Designing a minibinder against a Pseudomonas CHY-type domain-containing protein

A phenylalanine on a loop, just ahead of a short helix, is the landmark of this site. It belongs to our target, a CHY-type domain-containing protein from Pseudomonas, and our starting point was a helical minibinder of 82 residues. Every structure and binding outcome here is a computed prediction, with no affinity experiment behind it.

Target sequence: MQKLNATPLWQCSECNKVHDDEDGARECCMPEIYEIWQCPECKKVHDEEHQAHACCEQLVRCPNCLRDHGAGSLMAFAIRVAGHCSQCNPFFSIEHTLQIEDQFAEFTGDSRRLNS

Starting binder sequence: NSEERRILEERLRDRVARFFALIKKQASLDFSDGELKILLDAIENFKAELKRLIKIVESEEIKSYFKSVAEELEAIYIKLNQ

Computed backbone of the complex, before any changes:
């Protein structure tokens, strides 16, 4: 003879999923909000900005020399801030140098210096 | 605050020094006419930028350094245009 005991279960009111502990049900549909990034070409979503820029091998073309650079590279930031890459023109104003290096460091968590 | 300003001014001095070293290295090389124009434009822009920085930097030591760099840039510019 099988002996049966009643066991409490917990149901999420949002999706009706049943959990074997109360905390699981409370957290079931509670949103965790965080920043995500969408690739501009294919619209896929990524956890990191650099992944979205590299998703379809996104390139930034230097308007001065037409060389292609990865969208998350230091040179891509140089092009966005100063309008040229260091391959065709290695000279950046002090203001632009600070902006490029600071933006790259914030984006990647890595510090690189121009013309190093 | 004064520490934040000191750090900023030291960052500015470092970037000026590195850019000046790049200018001196490039000025010692042979150039095409296109490369020379790029260098001369960079020197003019750098001199203008130094003039602005000299007005806003509080450290007299850093201000004096920027003035000396500006003087050397003028000499390099004149030599390259001859």
């Amino acid at each position: 003879m099988q002996k049966l005991n009643a066991t409490p279960l917990w149901q999420c009111s949002e999706c009706n999923k049943v959990h074997d502990d109360e905390d699981g049900a409370r957290e079931c549909c509670m949103p965790e909000i965080y920043e995500i990034w969408q690739c501009p070409e294919c619209k896929k979503v990524h956890d990191e900005e650099h992944q979205a820029h590299a998703c379809c091998e996104q390139l930034v073309r230097c308007p001065n020399c037409l060389r292609d650079h990865g969208a998350g590279s230091l040179m891509a930031f140089a092009i966005r801030v100063a309008g040229h890459c260091s391959q065709c023109n290695p000279f950046f104003s002090i203001e632009h140098t600070l902006q490029i290096e600071d933006q790259f460091a914030e984006f990647t968590g890595d510090s690189r210096r121009l013309n190093s | 605050n004064s520490e934040e300003r000191r750090i900023l001014e030291e960052r500015l001095r470092d970037r000026v020094a590195r850019f000046f070293a790049l200018i001196k290295k490039q000025a010692s090389l042979d150039f095409s006419d296109g490369e020379l124009k790029i260098l001369l434009d960079a020197i003019e822009n750098f001199k203008a930028e130094l003039k602005r920085l000299i007005k806003i930097v509080e450290s007299e030591e850093i201000k004096s350094y920027f003035k000396s760099v500006a003087e050397e840039l003028e000499a390099i510019y004149i030599k390259l245009n001859q």

In the starting model, the binder's first two helices surrounded the target's Phe91 and nearby Ile94. Farther along the target helix came Thr97, Leu98 and the acidic Glu101 and Asp102, with Arg113 on a neighboring loop. A script chose the substitutions, each time modifying the current lead, which at first was the starting design.

1. The first design put valine in place of Arg18, on binder helix 1, and was predicted to bind far more weakly. The arginine had formed a salt bridge with the target's Glu101, hydrogen-bonded to the Leu114 backbone and rested against Arg113 despite their like charges. Valine has neither the reach nor the polar groups for this, which probably explains why no reliable complex emerged.

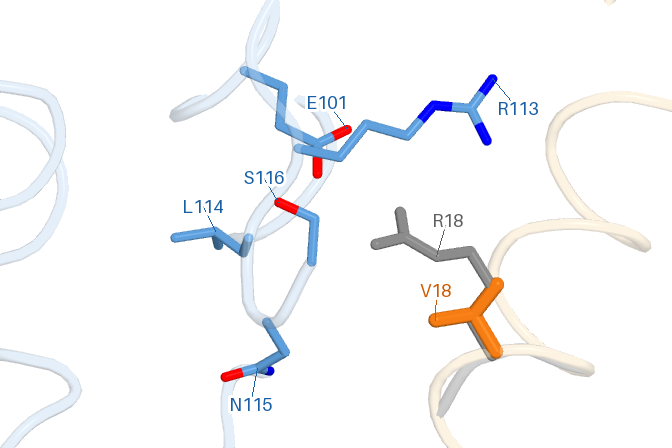
Valine in place of Arg18, overlaid on the earlier pose near target Glu101, Arg113 and Leu114, with the old side chain gray, the new one orange and target residues blue. Here and below, any dashes link polar atoms that lie close in one sampled model; the text follows the consensus of the predictions, so the two can differ.

2. Phenylalanine in place of Arg11 and alanine in place of Leu12, both on helix 1, scored far below the current lead. Arg11 had paired with the target's Asp102, which an uncharged ring cannot do, while Leu12 had only grazed Ile94 and Leu98. The binder's placement became uncertain, and either substitution could have been responsible.

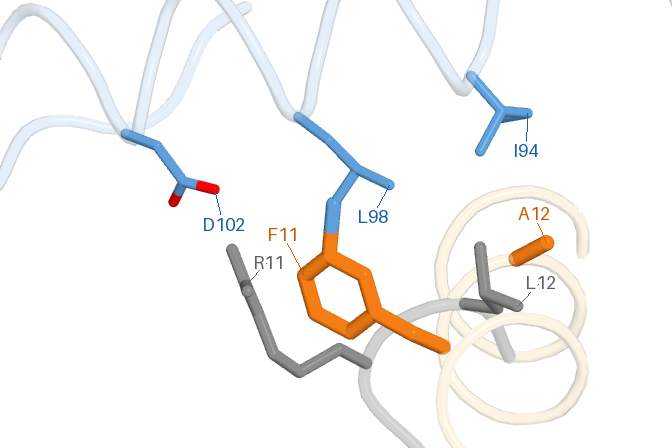
Phenylalanine at 11 and alanine at 12, with target Ile94, Leu98 and Asp102.

3. Methionine in place of Asp14 on helix 1, with isoleucine in place of Ala42 on helix 2, was predicted to impair binding severely. Asp14 had been at the fringe of the target's Arg113, whereas Ala42 lay directly against Phe91. A branched side chain might have crowded that ring, but without a dependable pose this remained a guess.

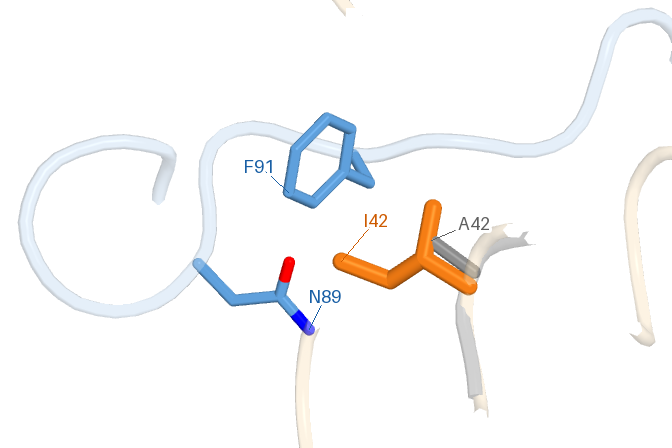
Isoleucine in place of Ala42, overlaid on the earlier pose beside target Asn89 and Phe91.

4. Next came tyrosine in place of Ala42 and isoleucine in place of Glu49, both on helix 2, a pair predicted to be strongly deleterious. Glu49 had touched the target's Ser93 and Ile94 and hydrogen-bonded to the backbone of Ile94 and Glu95. A carboxylate suits the exposed amide groups at the start of a helix, and isoleucine cannot accept such bonds. Tyrosine also added bulk beside Phe91. No convincing complex formed in the model.

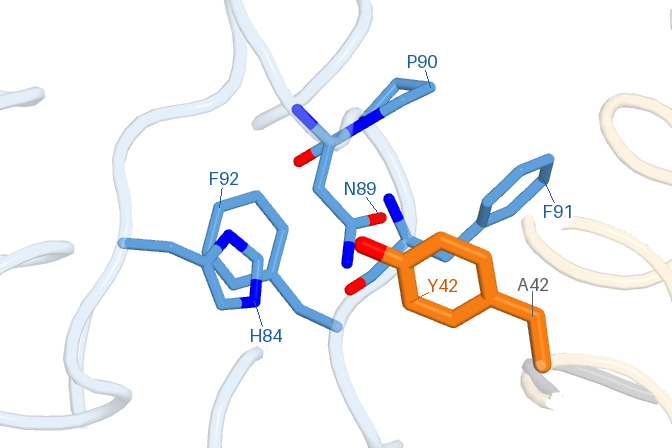
Tyrosine in place of Ala42, overlaid on the earlier pose near target Asn89, Pro90, Phe91 and Phe92.

5. With phenylalanine in place of Leu39, on helix 2, the binder was predicted to bind more weakly. Leucine had made a nonpolar contact with the target's Phe91, and the variant could not be placed with confidence. Two aromatic rings can pair well, but here the larger, stiffer side chain apparently fitted less comfortably.

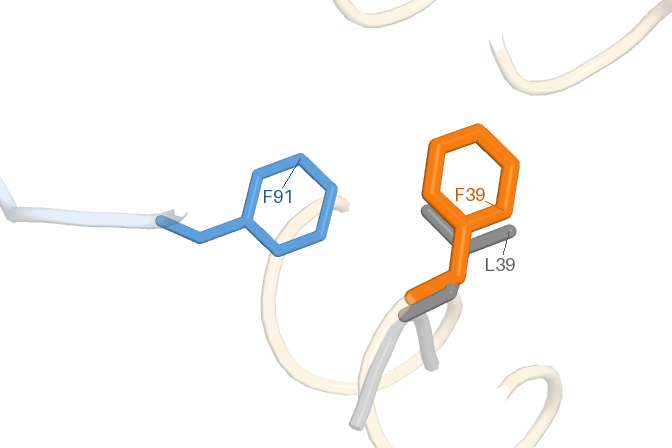
Phenylalanine in place of Leu39, with target Phe91.

6. Arginine in place of Leu8 on helix 1 and arginine in place of Lys67 on helix 3 were together predicted to be beneficial. Neither position touched the target steadily, before or after. Elsewhere, the binder's Arg15 came against the target's Arg113, and Arg18 lost its bonds to Glu101 and the Leu114 backbone. These contacts did not explain the gain. Both arginines were carried forward in the current lead.

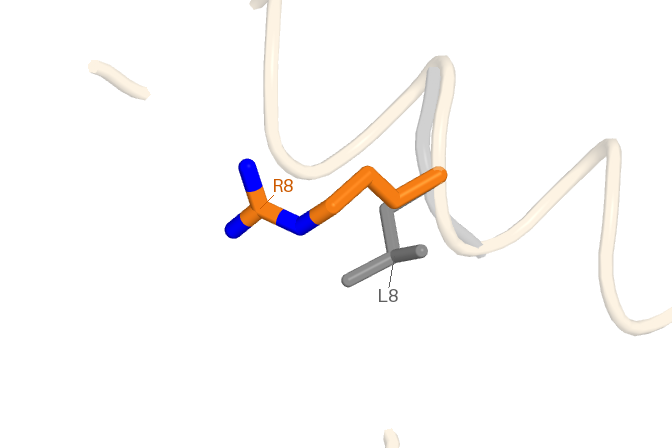
Arginine in place of Leu8, with no target residue near enough to be drawn.

7. Phenylalanine in place of Val16, with asparagine in place of Leu22, both on helix 1, scored far below the current lead. Val16 had rested on the target's Ile94, and Leu22 had covered Pro90 and Phe91. No trustworthy pose remained. Crowding at the first position or a polar amide on a greasy surface at the second could account for that.

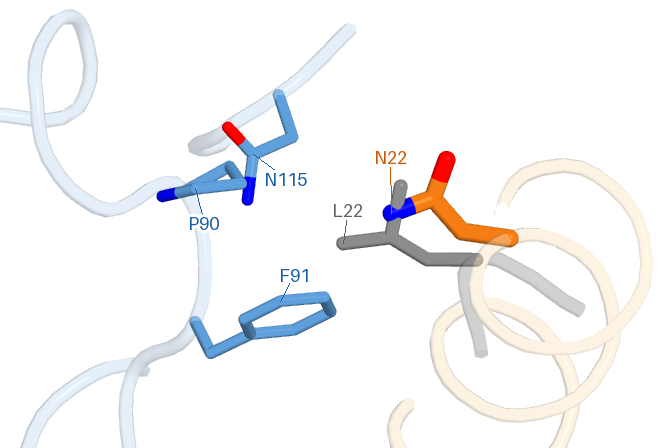
Asparagine in place of Leu22, overlaid on the earlier pose near target Pro90, Phe91 and Asn115.

8. Tyrosine in place of Phe19 on helix 1 and proline in place of Phe46 on helix 2 were predicted to impair binding greatly. Tyrosine kept the contact with the target's Phe91 but exchanged Ile94 for Phe92. Proline gave up Phe46's contact with Ile94, and the binder's Arg15 left Ile94 too. Although Arg18 regained its polar bonds, uncovering Ile94 and putting proline in a helix were plausible costs.

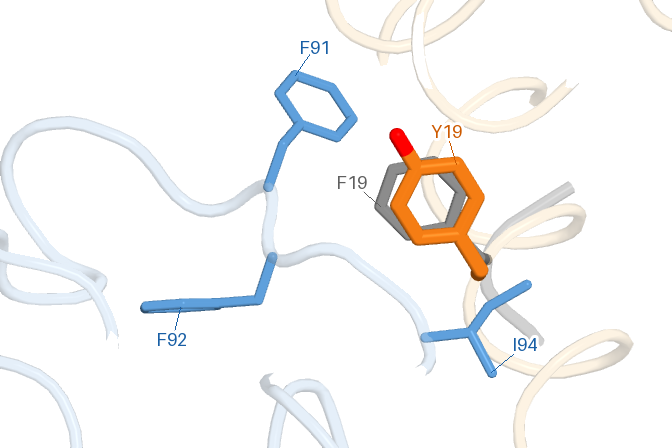
Tyrosine in place of Phe19, with target Phe91, Phe92 and Ile94.

9. Alanine in place of Leu12, this time alone, was predicted to bind far more weakly. The leucine's light brush with the target's Ile94 and Leu98 hardly explained the loss of a reliable pose. Perhaps it supported the binder's own helices. This substitution could have been enough to account for design 2, leaving the role of Arg11 open.

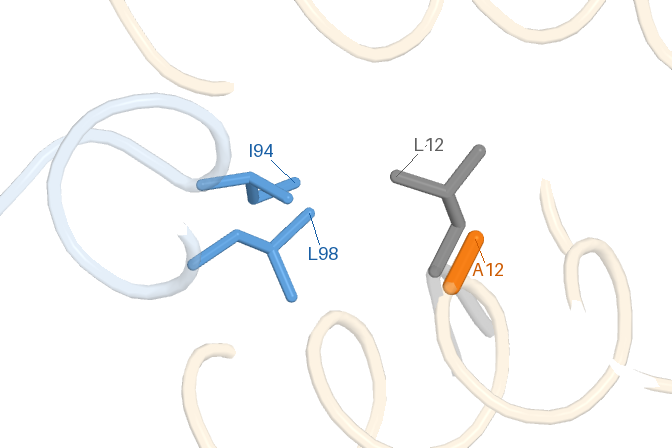
Alanine in place of Leu12, with target Ile94 and Leu98.

10. Methionine in place of Phe19, on helix 1, was predicted to improve binding. The phenylalanine had touched the target's Phe91 and Ile94, while methionine lay against Phe91 and Phe92. A flexible nonpolar chain may have settled more easily among those rings. Tyrosine had shifted partners in the same way in design 8, so the shift alone was no guide to the outcome. This design became the current lead.

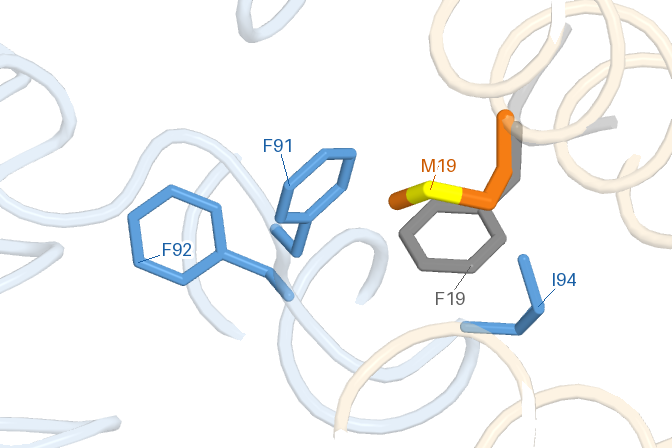
Methionine in place of Phe19, with target Phe91, Phe92 and Ile94.

11. Isoleucine in place of Ala42, now by itself, was predicted to be strongly deleterious. It still touched the target's Phe91, and the binder's Leu53 reached Ile94. However, Met19 lost the target's Phe92, Leu22 lost Asn115 and Ile38 lost Asn89. The extra bulk seemed to wedge the binder away from the loop, consistent with both earlier designs that enlarged Ala42.

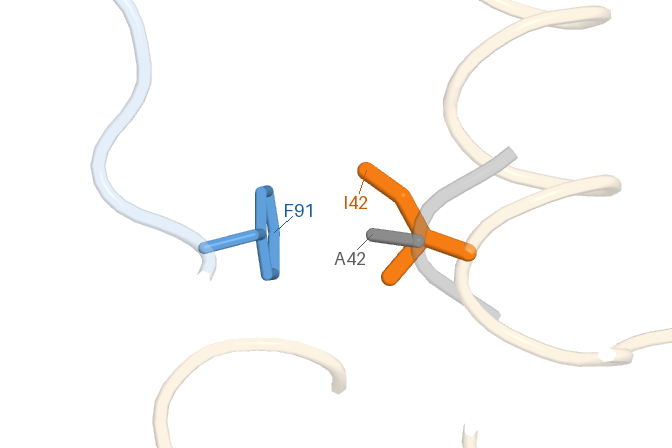
Isoleucine in place of Ala42, with target Phe91.

12. A design with methionine in place of Ile38 and tyrosine in place of Glu49, both on helix 2, scored far below the current lead. Ile38 had lain against the target's Asn89 and Phe91, and Glu49 had capped the start of the target helix. The new pose was unreliable. Losing the carboxylate was a likely cost, though methionine may have contributed.

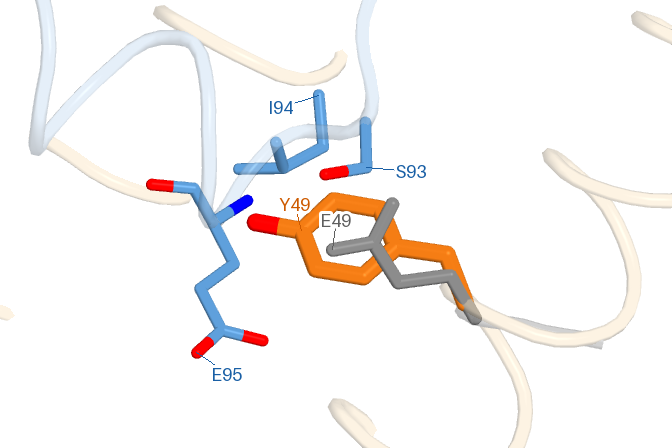
Tyrosine in place of Glu49, overlaid on the earlier pose at target Ser93, Ile94 and Glu95.

13. Asparagine in place of Arg11 on helix 1, with tryptophan in place of Glu49 on helix 2, was predicted to bind far more weakly. Asparagine could not replace the salt bridge to the target's Asp102, nor could tryptophan accept hydrogen bonds from the backbone of Ile94 and Glu95. With both polar anchors removed, the model found no dependable placement.

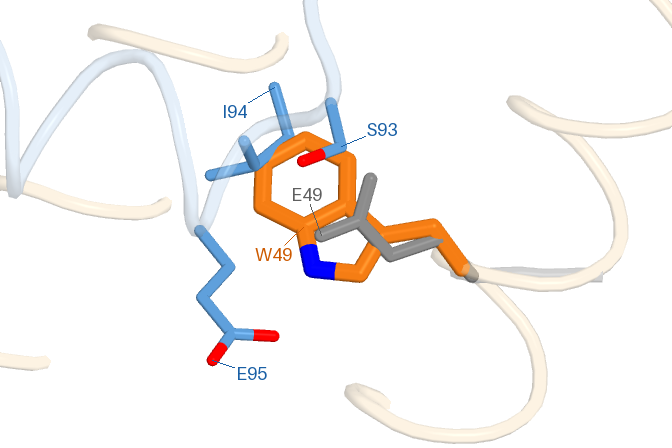
Tryptophan in place of Glu49, overlaid on the earlier pose at target Ser93, Ile94 and Glu95.

14. Threonine in place of Arg15 and leucine in place of Met19, both on helix 1, were predicted to improve binding. Arg15 had paired with the target's Glu101 but sat near the like-charged Arg113. Threonine shed both interactions, kept Ile94 and Leu98, and added Thr97. Position 19 turned from Phe91 and Phe92 to Ile94, which the binder's Leu53 also reached. Meanwhile Arg18 regained Glu101, and Arg11 hydrogen-bonded to the Leu98 backbone. Less charge crowding and better cover of Ile94 may both have helped, and the pair entered the current lead together.

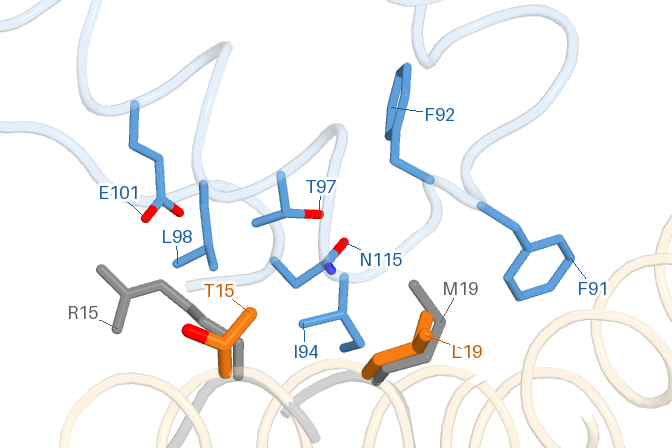
Threonine at 15 and leucine at 19, with target Phe91, Phe92, Ile94, Thr97, Leu98 and Glu101.

15. Glycine in place of Leu22 on helix 1 and leucine in place of Ile38 on helix 2 scored below the current lead. Glycine abandoned the target's Pro90 and Phe91. Leu38 kept Phe91 and added Asn89, but the binder's Thr15 slipped off Ile94. Losing nonpolar cover, along with glycine's poor helix-forming tendency, seemed the likelier cause.

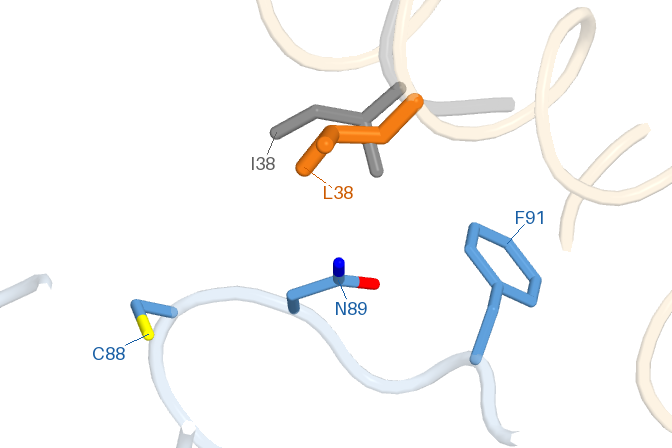
Leucine in place of Ile38, with target Cys88, Asn89 and Phe91.

16. Threonine in place of Arg11 and lysine in place of Leu12, on helix 1, were predicted to be strongly deleterious. By now Arg11 bridged to the target's Glu101 and Asp102 and engaged Leu98, a span too great for threonine. Lysine brought a charge near Ile94 and Leu98, where removing leucine had already been costly. No credible pose resulted, and the two effects could not be separated.

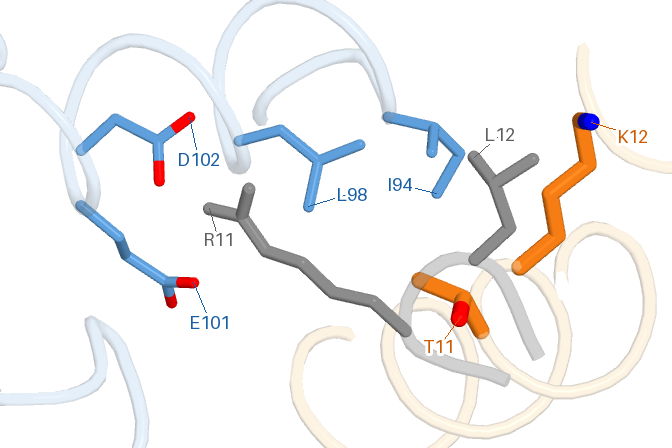
Threonine at 11 and lysine at 12, with target Ile94, Leu98, Glu101 and Asp102.

17. Phenylalanine in place of Leu39 and tryptophan in place of Glu49, on helix 2, were predicted to impair binding severely. Phe39 still met the target's Phe91, and Trp49 lay against Ile94 and Glu95, but the backbone hydrogen bonds were gone. The binder's Val16 and Leu19 also lost Ile94, and Ile38 lost Phe91. The large rings appeared to disturb the surrounding fit.

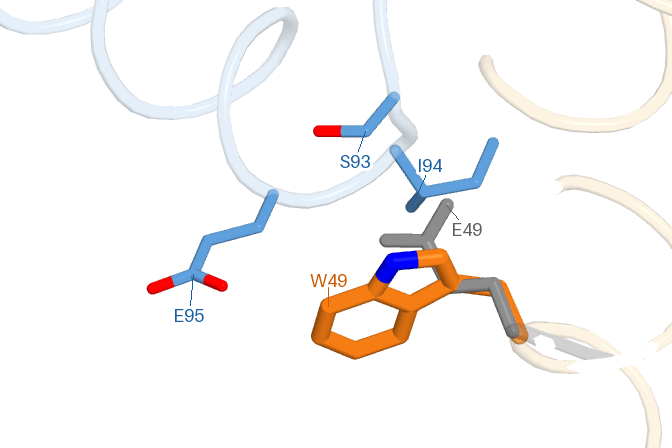
Tryptophan in place of Glu49, with target Ser93, Ile94 and Glu95.

18. Valine in place of Leu19 on helix 1, with phenylalanine in place of Leu39 on helix 2, was predicted to bind more weakly. The new side chains kept their respective target partners, Ile94 and Phe91. Yet the binder's Ile38 again lost Phe91, and Arg11 lost its bond to the Leu98 backbone. Since Phe39 had been unfavorable alone, valine could not be judged.

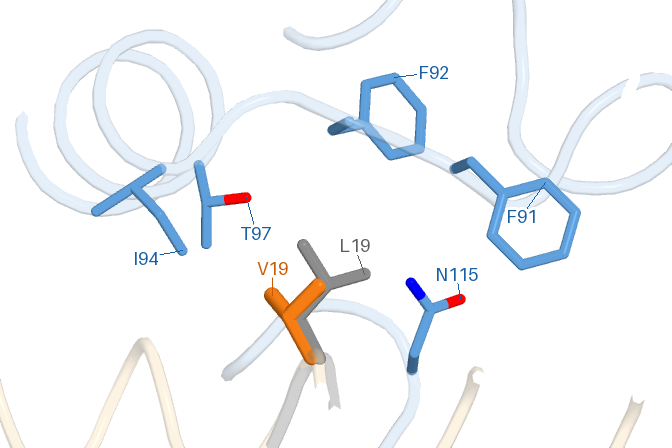
Valine in place of Leu19, with target Phe91, Phe92, Ile94 and Thr97.

19. Valine in place of Gln26, on helix 1, was predicted to be neutral. Both side chains touched the target's Phe91, suggesting that this contact did not need glutamine's amide. The current lead stayed as it was.

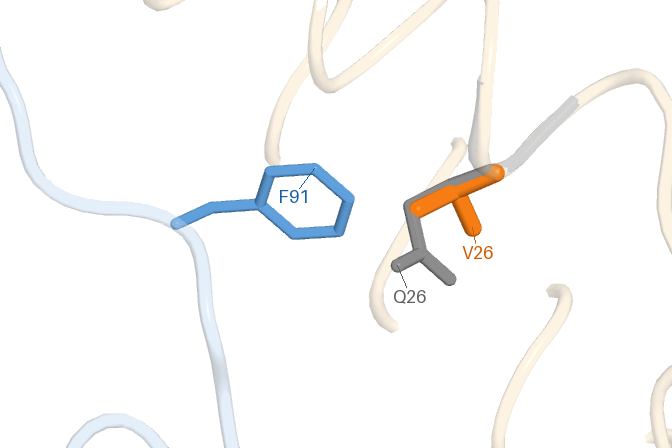
Valine in place of Gln26, with target Phe91.

The best overall was design 14, carrying Arg8, Thr15, Leu19 and Arg67. It was predicted to bind far more tightly than the starting design, and its interface was modelled with confidence.

Final binder sequence: NSEERRIREERLRDTVARLFALIKKQASLDFSDGELKILLDAIENFKAELKRLIKIVESEEIKSYFRSVAEELEAIYIKLNQ

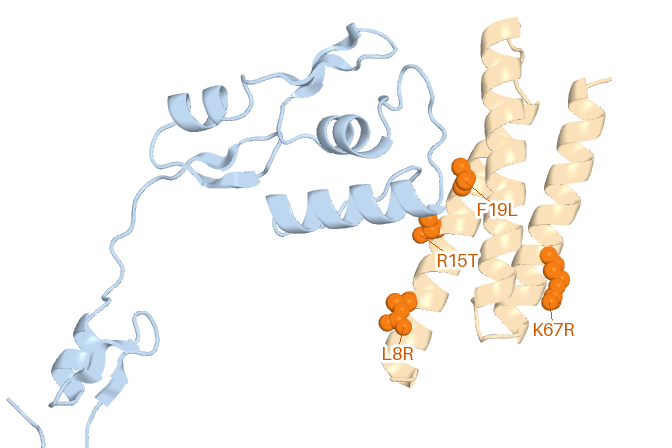
The final complex, with the target pale blue, the binder pale orange and side chains that differ from the start as orange spheres.

So what does this target want? The predictions favor a snug, largely nonpolar enclosure for its Phe91, built from the binder's Leu22, Ile23, Ile38, Leu39 and Ala42, with glutamine or valine at 26. They favor keeping position 42 small and position 39 leucine rather than phenylalanine. Over the target's Ile94, they favor cover from Thr15, Val16, Leu19, Phe46 and Leu53. At 19, methionine beat phenylalanine, and leucine did better still when paired with Thr15. Leu12 was worth keeping despite its slight contact.

Around this core, the predictions favor polar anchors on the binder: Arg18 for the target's Glu101 and Leu114 backbone, Arg11 for Glu101 and Asp102, and Glu49 for the backbone at the start of the target helix. Of these, only Arg18 was tested alone. The changes to avoid, on this computed evidence, are added bulk beside Phe91, shortened or uncharged replacements for those anchors, and probably proline or glycine within the contacting helices.